# Reading a helical binder against an SRPBCC domain, one candidate at a time

The target is an SRPBCC domain-containing protein from Bacteroidota, a family known for folding around an internal cavity. The binder is a 65-residue helical minibinder.

Target sequence: MITFRKHSGIYTLEAETQLPISLKEAWSYFSSPKNLQEITPPHMGFKITSKPFEKAFSGQIISYNVGILPGIRTNWVTEITHVEEQKFFVDEQRFGPYSMWHHEHHFEENDKGVFMTDRVSFKIPLGFLGDIAYALFIKKQLQGIFEYREKKLKEIFN

Starting binder sequence: MTKEEIRKAIQELERKLWVLMMLRYALEKMDDSEEKREALRKINRKIRAIKEGIKRLEKELERMQ

Here is the predicted structure of the unmutated complex.
Amino acid sequence: MITFRKHSGIYTLEAETQLPISLKEAWSYFSSPKNLQEITPPHMGFKITSKPFEKAFSGQIISYNVGILPGIRTNWVTEITHVEEQKFFVDEQRFGPYSMWHHEHHFEENDKGVFMTDRVSFKIPLGFLGDIAYALFIKKQLQGIFEYREKKLKEIFN
Amino acid sequence: MTKEEIRKAIQELERKLWVLMMLRYALEKMDDSEEKREALRKINRKIRAIKEGIKRLEKELERMQ
């Protein structure tokens, strides 16, 4: 389930996914940055350009190249700011298209496996023009990205 | 301006450029109207101005090396 809200001049996206795997298994998969390519829509041509590491750690810098528009690609730099083993990790945009991009990854074990929550708080440049871009394009783009992510994860972890 | 200040200014302009390019892309797909054409003219002027600003800042940064 994917929801969007606006508050205090920023937007928050929440995506919830239930997977039939152990918490340890989910953590191992999601805390390895190299696996992000597998769950990103292919048309974006997502490619990690920084040195791959087995496991995420606080202070880690990850860079990647990704397509935002047809024929338009951008470099994105993210810092992993917080890691709490098997509970959550946070990444923060350091260079990229948003004025703010703060992504929390939460993991909770339950009787069906692991319940995952992606919470992205983001701010779009240019005030009201940014809000128009949100309404016309960005909301649908982000929805599609997280829908693909959920679909792919359910394929991988059946 | 210092080198770091110039780099930061370029980054901020690039962020604005991304929003305008996304807006232009979305508007170009809408049905033709007077409002659409006027909005595209305004957006294209802003895009041009920002690209020129980035180019000037990049030349300044290059001269300082």

Every structure here is a computed model, and every outcome is a predicted change in binding rather than a measured one.

In the starting model, the binder's helix 1 does most of the work. Near its beginning, Q11 packs on target F95, while the R15 side chain hydrogen-bonds to the backbone of target G96 and Y98. W18 lies against I68, T74 and P97. Further along, V19 and L20 meet the loop at P125 and L126, M22 and Y25 reach L69 and F137, and L23 sits among L129, I132 and A133 on a target helix. From helix 2, only K46 makes contact, on L129.

Each candidate below changes the best design so far. Its replacements are kept only if predicted binding improves.

## R15Y and K46V

What is the predicted binding outcome of R15Y on helix 1 together with K46V on helix 2? A reduction, so the starting design stands. R15 begins with hydrogen bonds to the backbone of target G96 and Y98 and packing on P97 and P125; K46 rests on L129. The model of the variant is too uncertain to show what Y15 or V46 touches. One likely factor is that tyrosine lacks arginine's positive charge.

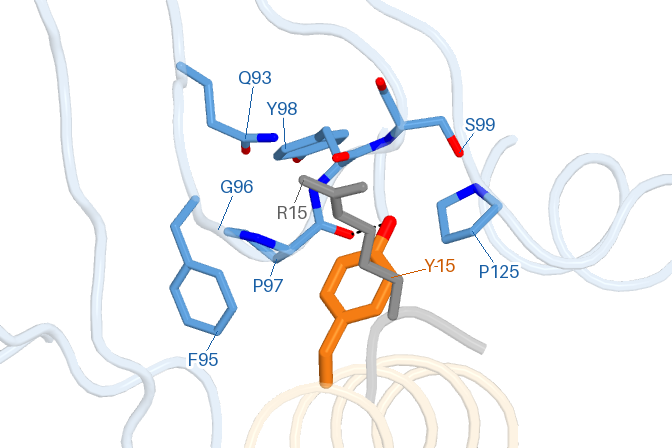
Close-up of R15Y, with the old side chain in gray, the new one in orange and target residues including G96, P97 and Y98 in blue. Throughout, dashed lines are the polar contacts of just the one model drawn; the text goes by what most predictions agree on, which may be fewer bonds.

## K16Q, M21L and M22L

Consider three replacements along helix 1: K16Q, M21L and M22L. Keep, cut or indifferent? Keep; binding is predicted to improve, and all three carry forward. Q16 still packs on target L126, and L22 still covers L69, F137 and I138. L21 has only light contact with L69 and I72, where M21 packed on I72. The contacts hardly change, so they don't explain the gain or show which replacement matters.

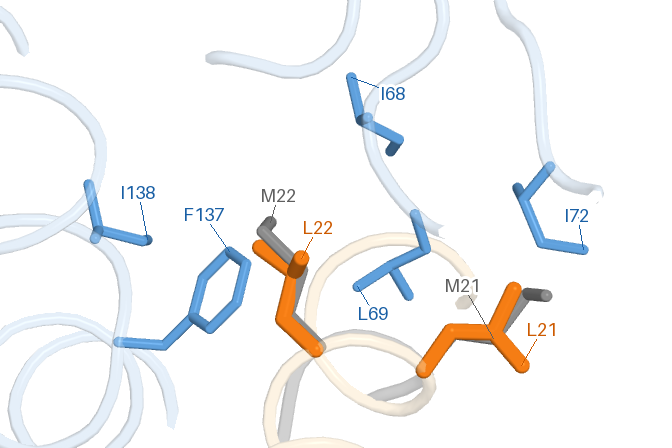
Close-up of M21L and M22L beside target residues L69, I72, F137 and I138.

## Q11A, L22M and A26G

Are Q11A, L22M and A26G, all on helix 1, expected to enhance affinity or reduce it? To enhance it, and the three are kept. M22 adds target I68 to the L69, F137 and I138 it inherits from leucine, perhaps because methionine's side chain is longer. The smaller A11 and G26 touch F95 and L136 only lightly. R15 loses its modelled hydrogen bonds, yet the prediction still rises, so the contacts give a mixed account.

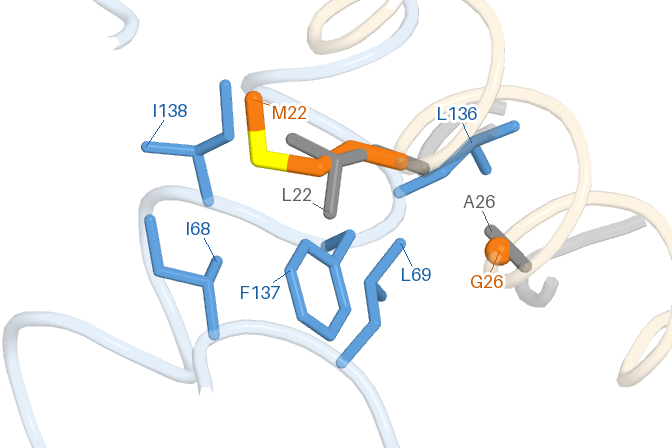
Close-up of L22M and A26G with target residues I68, L69, L136, F137 and I138.

## R15Q, Q16I, L20G and M22F

Is the variant carrying R15Q, Q16I, L20G and M22F predicted to strengthen or weaken binding? To weaken it, by a large margin, so none is carried forward. In the best design so far, R15 packs on target P97, Q16 and L20 on L126, and M22 on I68, L69, F137 and I138. The new contacts can't be read with confidence. Glycine at 20 removes a whole greasy side chain, which may contribute, but four changes share the loss.

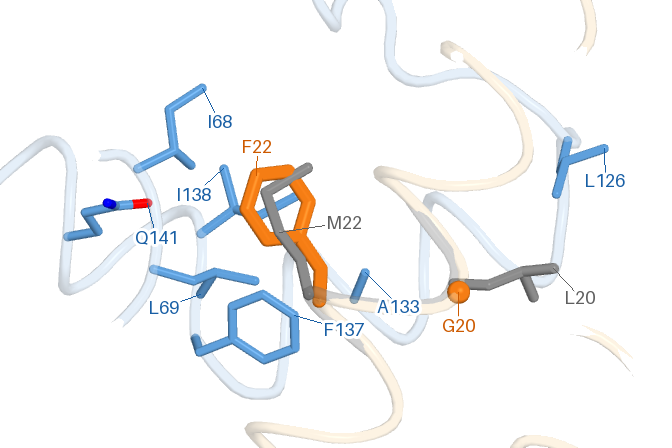
Close-up of L20G and M22F with target residues including L69, L126, F137 and I138.

## E4A, W18S and V19I

Characterise the predicted outcome of E4A, W18S and V19I on helix 1. Impaired binding; the best design so far is unchanged. E4 has no steady contact before or after. I19 keeps V19's place on target I124, P125 and L126. W18, however, covers L69, I72, R73, T74 and P97, and S18 retains only P97. Losing that broad aromatic surface is the likeliest reason, even though R15 regains hydrogen bonds to the backbone of G96 and Y98.

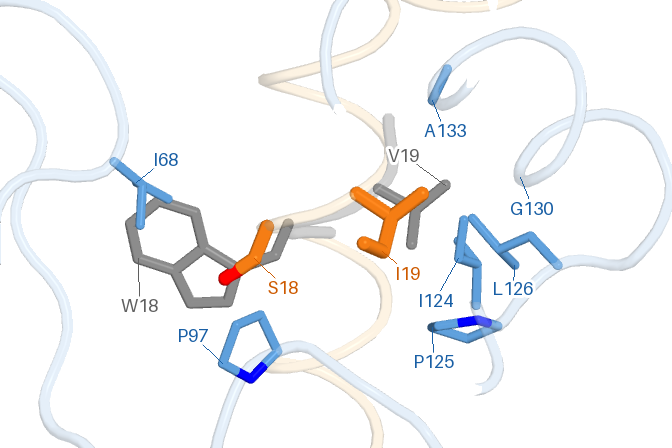
Close-up of W18S and V19I with target residues including I68, P97, I124, P125 and L126.

## L21F and L23A

Do L21F and L23A, two positions apart on helix 1, improve complementarity with the target? No; binding is predicted to worsen greatly, and both leucines stay. F21 packs more firmly on target I72 than L21 does. A23 keeps A133 but loses L129 and I132. The likely reason is that alanine is too small to fill leucine's place, and the extra contact from phenylalanine doesn't make up for it.

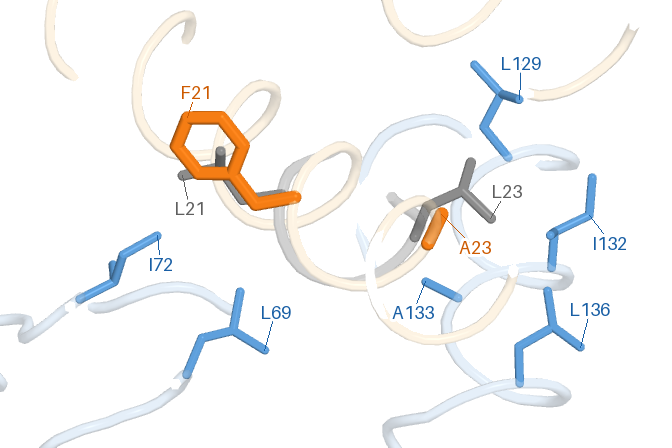
Close-up of L21F and L23A with target residues including I72, L129, I132 and A133.

## E14Y, R15Y, L23R and M30F

What is the predicted outcome of E14Y, R15Y and L23R on helix 1, with M30F in the loop after it? A large reduction, so all four are dropped. Before the change, E14 grazes target F95, R15 packs on P97, L23 sits among L129, I132 and A133, and M30 meets L136. The variant's own contacts are uncertain. L23R stands out as a plausible culprit, since it places a charge where the target offers only greasy side chains.

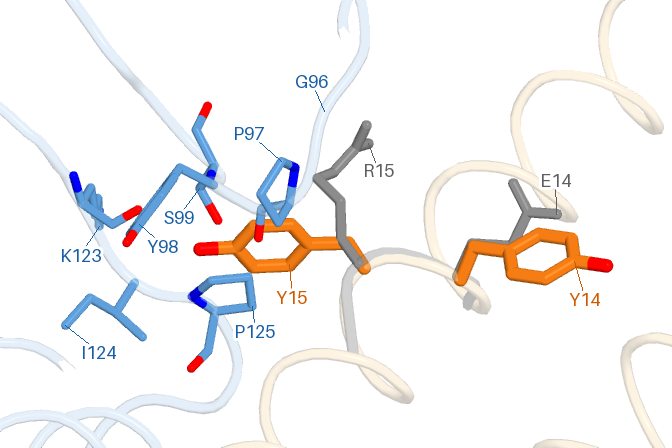
Close-up of E14Y and R15Y, the variant laid onto the earlier design's pose, with target residues including G96, P97, Y98 and P125.

## M22F and Y25A

M22F and Y25A fall on neighbouring turns of helix 1. Keep, cut or indifferent? Cut; predicted binding falls sharply. M22 packs on target I68, L69, F137 and I138, and Y25 on L69, P70 and F137, so both positions serve the same patch. The variant can't be placed reliably. Alanine gives up tyrosine's large aromatic ring, a probable cost, though the share owed to F22 is unknown.

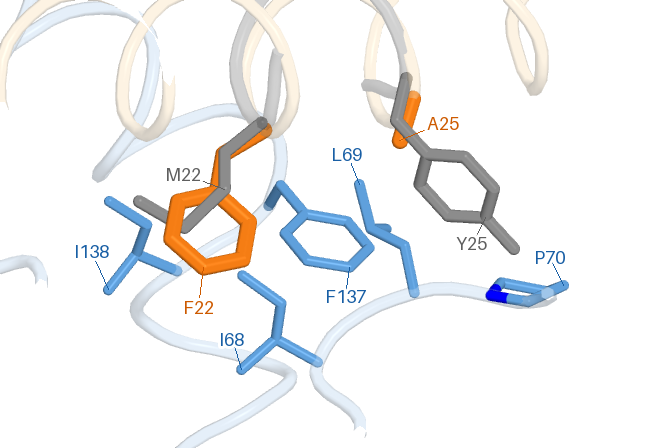
Close-up of M22F and Y25A with target residues I68, L69, P70, F137 and I138.

## R15K and L21A

Are R15K and L21A, both on helix 1, expected to enhance affinity or reduce it? To reduce it, so arginine and leucine remain. K15 keeps the positive charge and still packs on target P97. A21 keeps a light touch on L69 but loses the one on I72. The smaller side chain at 21 may account for part of the drop; the contacts show no difference at 15.

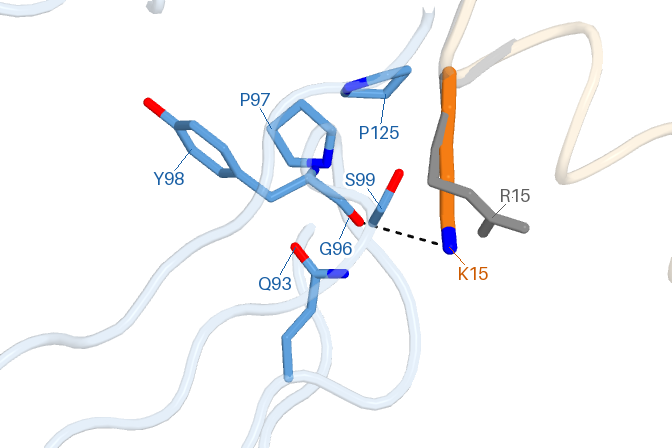
Close-up of R15K with target residues including G96, P97, Y98 and P125.

## A9G and W18S

Is the variant with A9G and W18S predicted to strengthen or weaken binding? To weaken it, and by a lot; neither is adopted. A9 has no steady contact with the target, whereas W18 spans L69, I72, R73, T74 and P97. The new pose is unclear. As W18S also features in the earlier losing candidate with E4A and V19I, loss of the tryptophan is a reasonable suspect, but glycine's flexibility within a helix could hurt too.

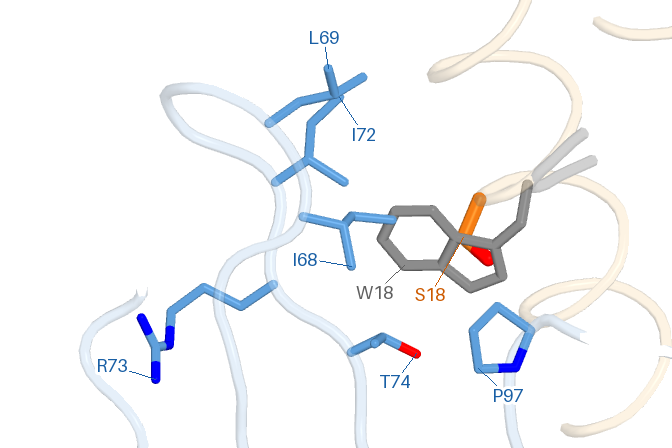
Close-up of W18S with target residues I68, L69, I72, R73, T74 and P97.

## V19I, M30I, A39L and K42L

Characterise the predicted outcome of V19I on helix 1, M30I in the loop, and A39L and K42L on helix 2. Improved binding, and all four carry forward. I19 holds the same target residues as V19: I124, P125 and L126. I30 touches L136 more lightly than M30 did, L39 newly brushes L129 and I132, and L42 reaches nothing steadily. R15 also regains a hydrogen bond to the backbone of G96. More greasy surface on helix 2 may help, but the four can't be separated.

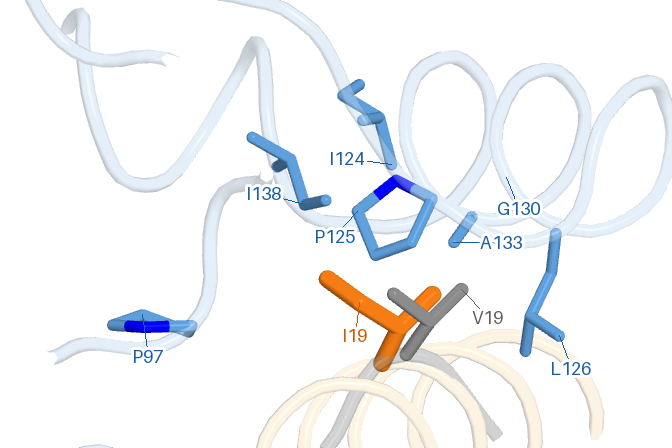
Close-up of V19I with target residues including P97, I124, P125 and L126.

## R15F, Q16V, I19Y and M22V

Do R15F, Q16V, I19Y and M22V improve complementarity along helix 1? No; a large loss is predicted, and the four original residues stay. R15 hydrogen-bonds to the backbone of target G96 and Y98, Q16 packs on L126, I19 on I124, P125 and L126, and M22 on I68, P97, F137 and I138. What replaces these contacts is uncertain. Phenylalanine can't form arginine's side-chain hydrogen bonds, which is one probable cost among four changes.

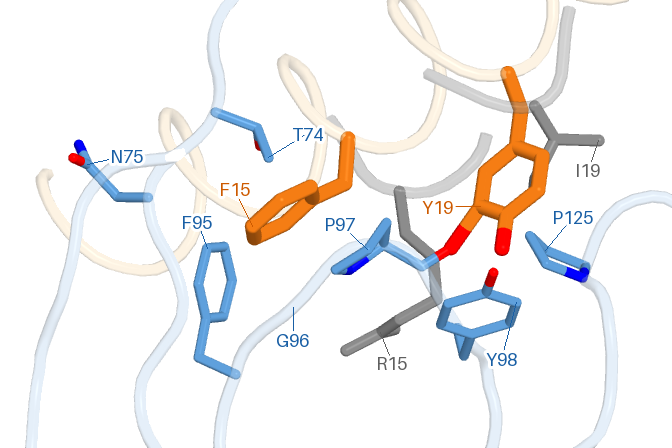
Close-up of R15F and I19Y with target residues including F95, G96, P97, Y98 and P125.

## I19E, L21V, L27I and L39F

What is the predicted outcome of I19E, L21V and L27I on helix 1, plus L39F on helix 2? A large reduction; nothing is kept. I19 packs on target I124, P125 and L126, L27 on L136, while L21 and L39 have only light contacts. The variant's pose isn't dependable. The likeliest problem is I19E, which sets a negative charge against a greasy loop.

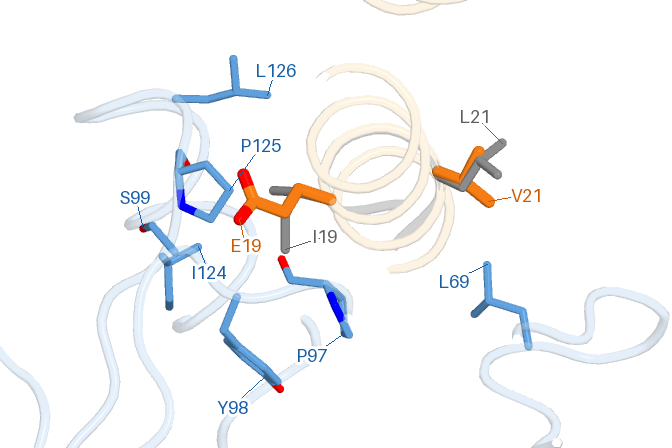
Close-up of I19E and L21V, the variant laid onto the earlier design's pose, with target residues including L69, I124, P125 and L126.

## R15E, Q16E and I19V

Take R15E, Q16E and I19V on helix 1. Keep, cut or indifferent? Cut; predicted binding drops heavily. V19 and E16 hold the same target residues as before. E15 does not: the hydrogen bonds to the backbone of G96 and Y98 vanish, and only light touches remain around P97. Reversing the charge at 15 is the probable main cause, though E16 adds a second negative charge.

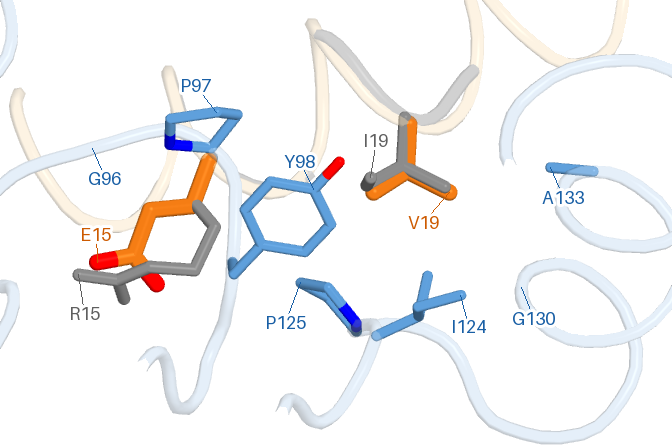
Close-up of R15E and I19V with target residues including G96, P97, Y98, I124 and P125.

## A11G, Q16A and K46Q

Are A11G and Q16A on helix 1, with K46Q on helix 2, expected to enhance affinity or reduce it? To reduce it substantially, so all three are rejected. A16 still packs on target L126. G11 loses F95, and Q46 loses L129. Those two lost contacts, at opposite parts of the interface, are a plausible reason, with no way to weigh one against the other.

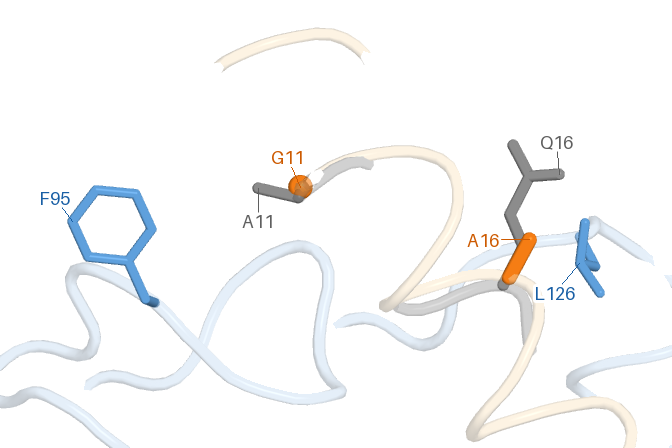
Close-up of A11G and Q16A with target residues F95 and L126.

## L23I and L39Y

Is the variant with L23I on helix 1 and L39Y on helix 2 predicted to strengthen or weaken binding? To weaken it, again by a large margin; both leucines stay. I23 keeps L23's contacts with target L129, I132 and A133. Y39 loses the light touch on L129 and I132, and M22 loses P97. These small changes don't explain so large a drop.

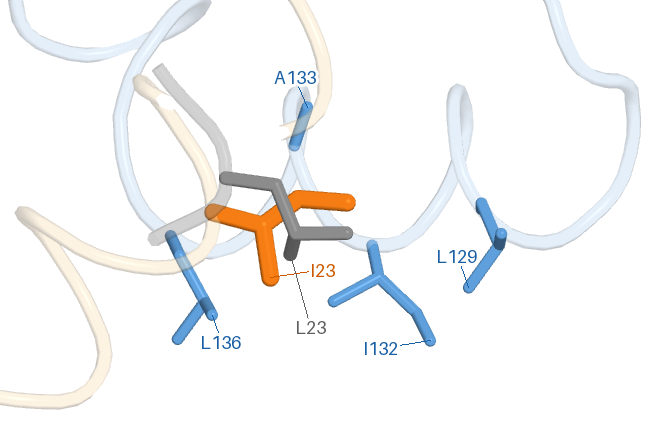
Close-up of L23I with target residues L129, I132, A133 and L136.

## R15I and K46T

Characterise the predicted outcome of R15I on helix 1 and K46T on helix 2. Severely impaired binding; arginine and lysine are retained. R15 bonds to the backbone of target G96 and Y98 and packs on P97, Y98 and P125, while K46 packs on L129. The replacements' contacts can't be trusted. Isoleucine is greasy but has no charge or polar group to offer that backbone, a likely weakness.

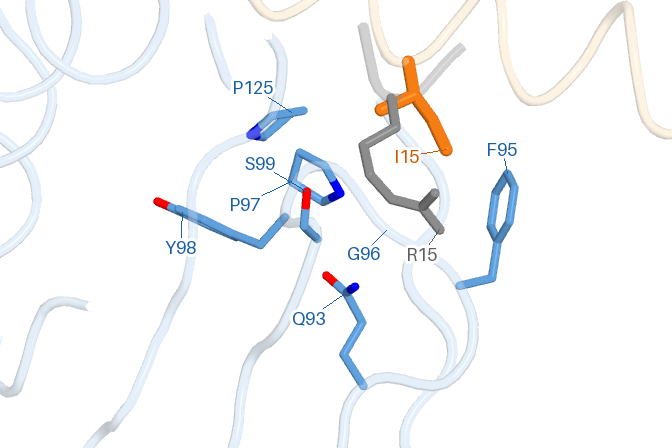
Close-up of R15I with target residues including F95, G96, P97, Y98 and P125.

## E35R and I43A

Do E35R and I43A, both on helix 2, improve complementarity with the target? Yes, binding is predicted to improve, and both are kept. R35 lightly touches target F128, where E35 had no steady contact; A43 has none, like I43 before it. Nearby, L39 now packs on I132 and L42 on L129. That firmer greasy contact from helix 2 may be the reason, but neither replacement is tested alone.

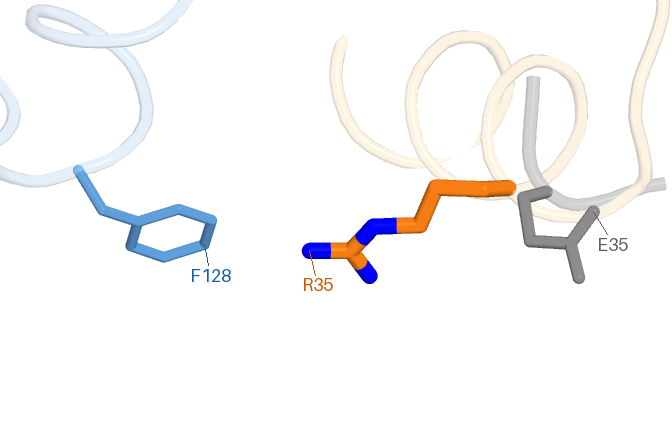
Close-up of E35R with target residue F128.

## The final design

The last candidate is the best overall, and is predicted to bind far better than the starting design.

Final binder sequence: MTKEEIRKAIAELERQLWILLMLRYGLEKIDDSERKRELLRLANRKIRAIKEGIKRLEKELERMQ

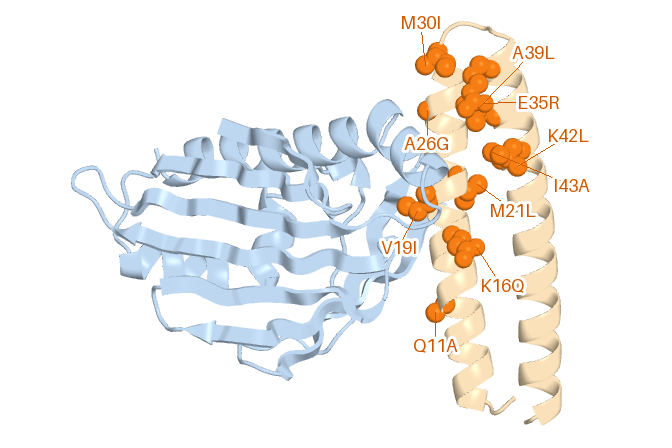
The whole final complex, with the target in pale blue, the binder in pale orange and the side chains that differ from the start as orange spheres.

## What this target wants from a binder

The predictions favor a mostly greasy helix 1 with one well-placed positive charge. Arginine at 15 suits the exposed backbone at target G96 and Y98: every candidate that replaces it, whether with lysine, glutamine, glutamate, tyrosine, phenylalanine or isoleucine, is predicted to be worse, though always alongside other changes. At 18, keep a broad aromatic residue for the surface around T74 and P97; serine is in two losing candidates.

At 19, a medium-sized greasy residue fits I124, P125 and L126. Valine and isoleucine both make those contacts, while tyrosine and glutamate appear only in large losses. Leucine at 23 suits L129, I132 and A133 better than alanine, arginine or isoleucine, as far as mixed candidates can show. At 22, methionine and leucine both feature in improvements, whereas phenylalanine and valine do not. Tyrosine at 25 covers L69, P70 and F137, and its one replacement, alanine, accompanies a large loss.

Helix 2 plays a supporting part: leucines at 39 and 42 and lysine at 46 pack on I132 and L129. Above all, the predictions advise against negative charge at 15 or 19, and against trimming the large side chains at 18, 23 and 25. Because every candidate combines several replacements, these remain preferences to test one at a time.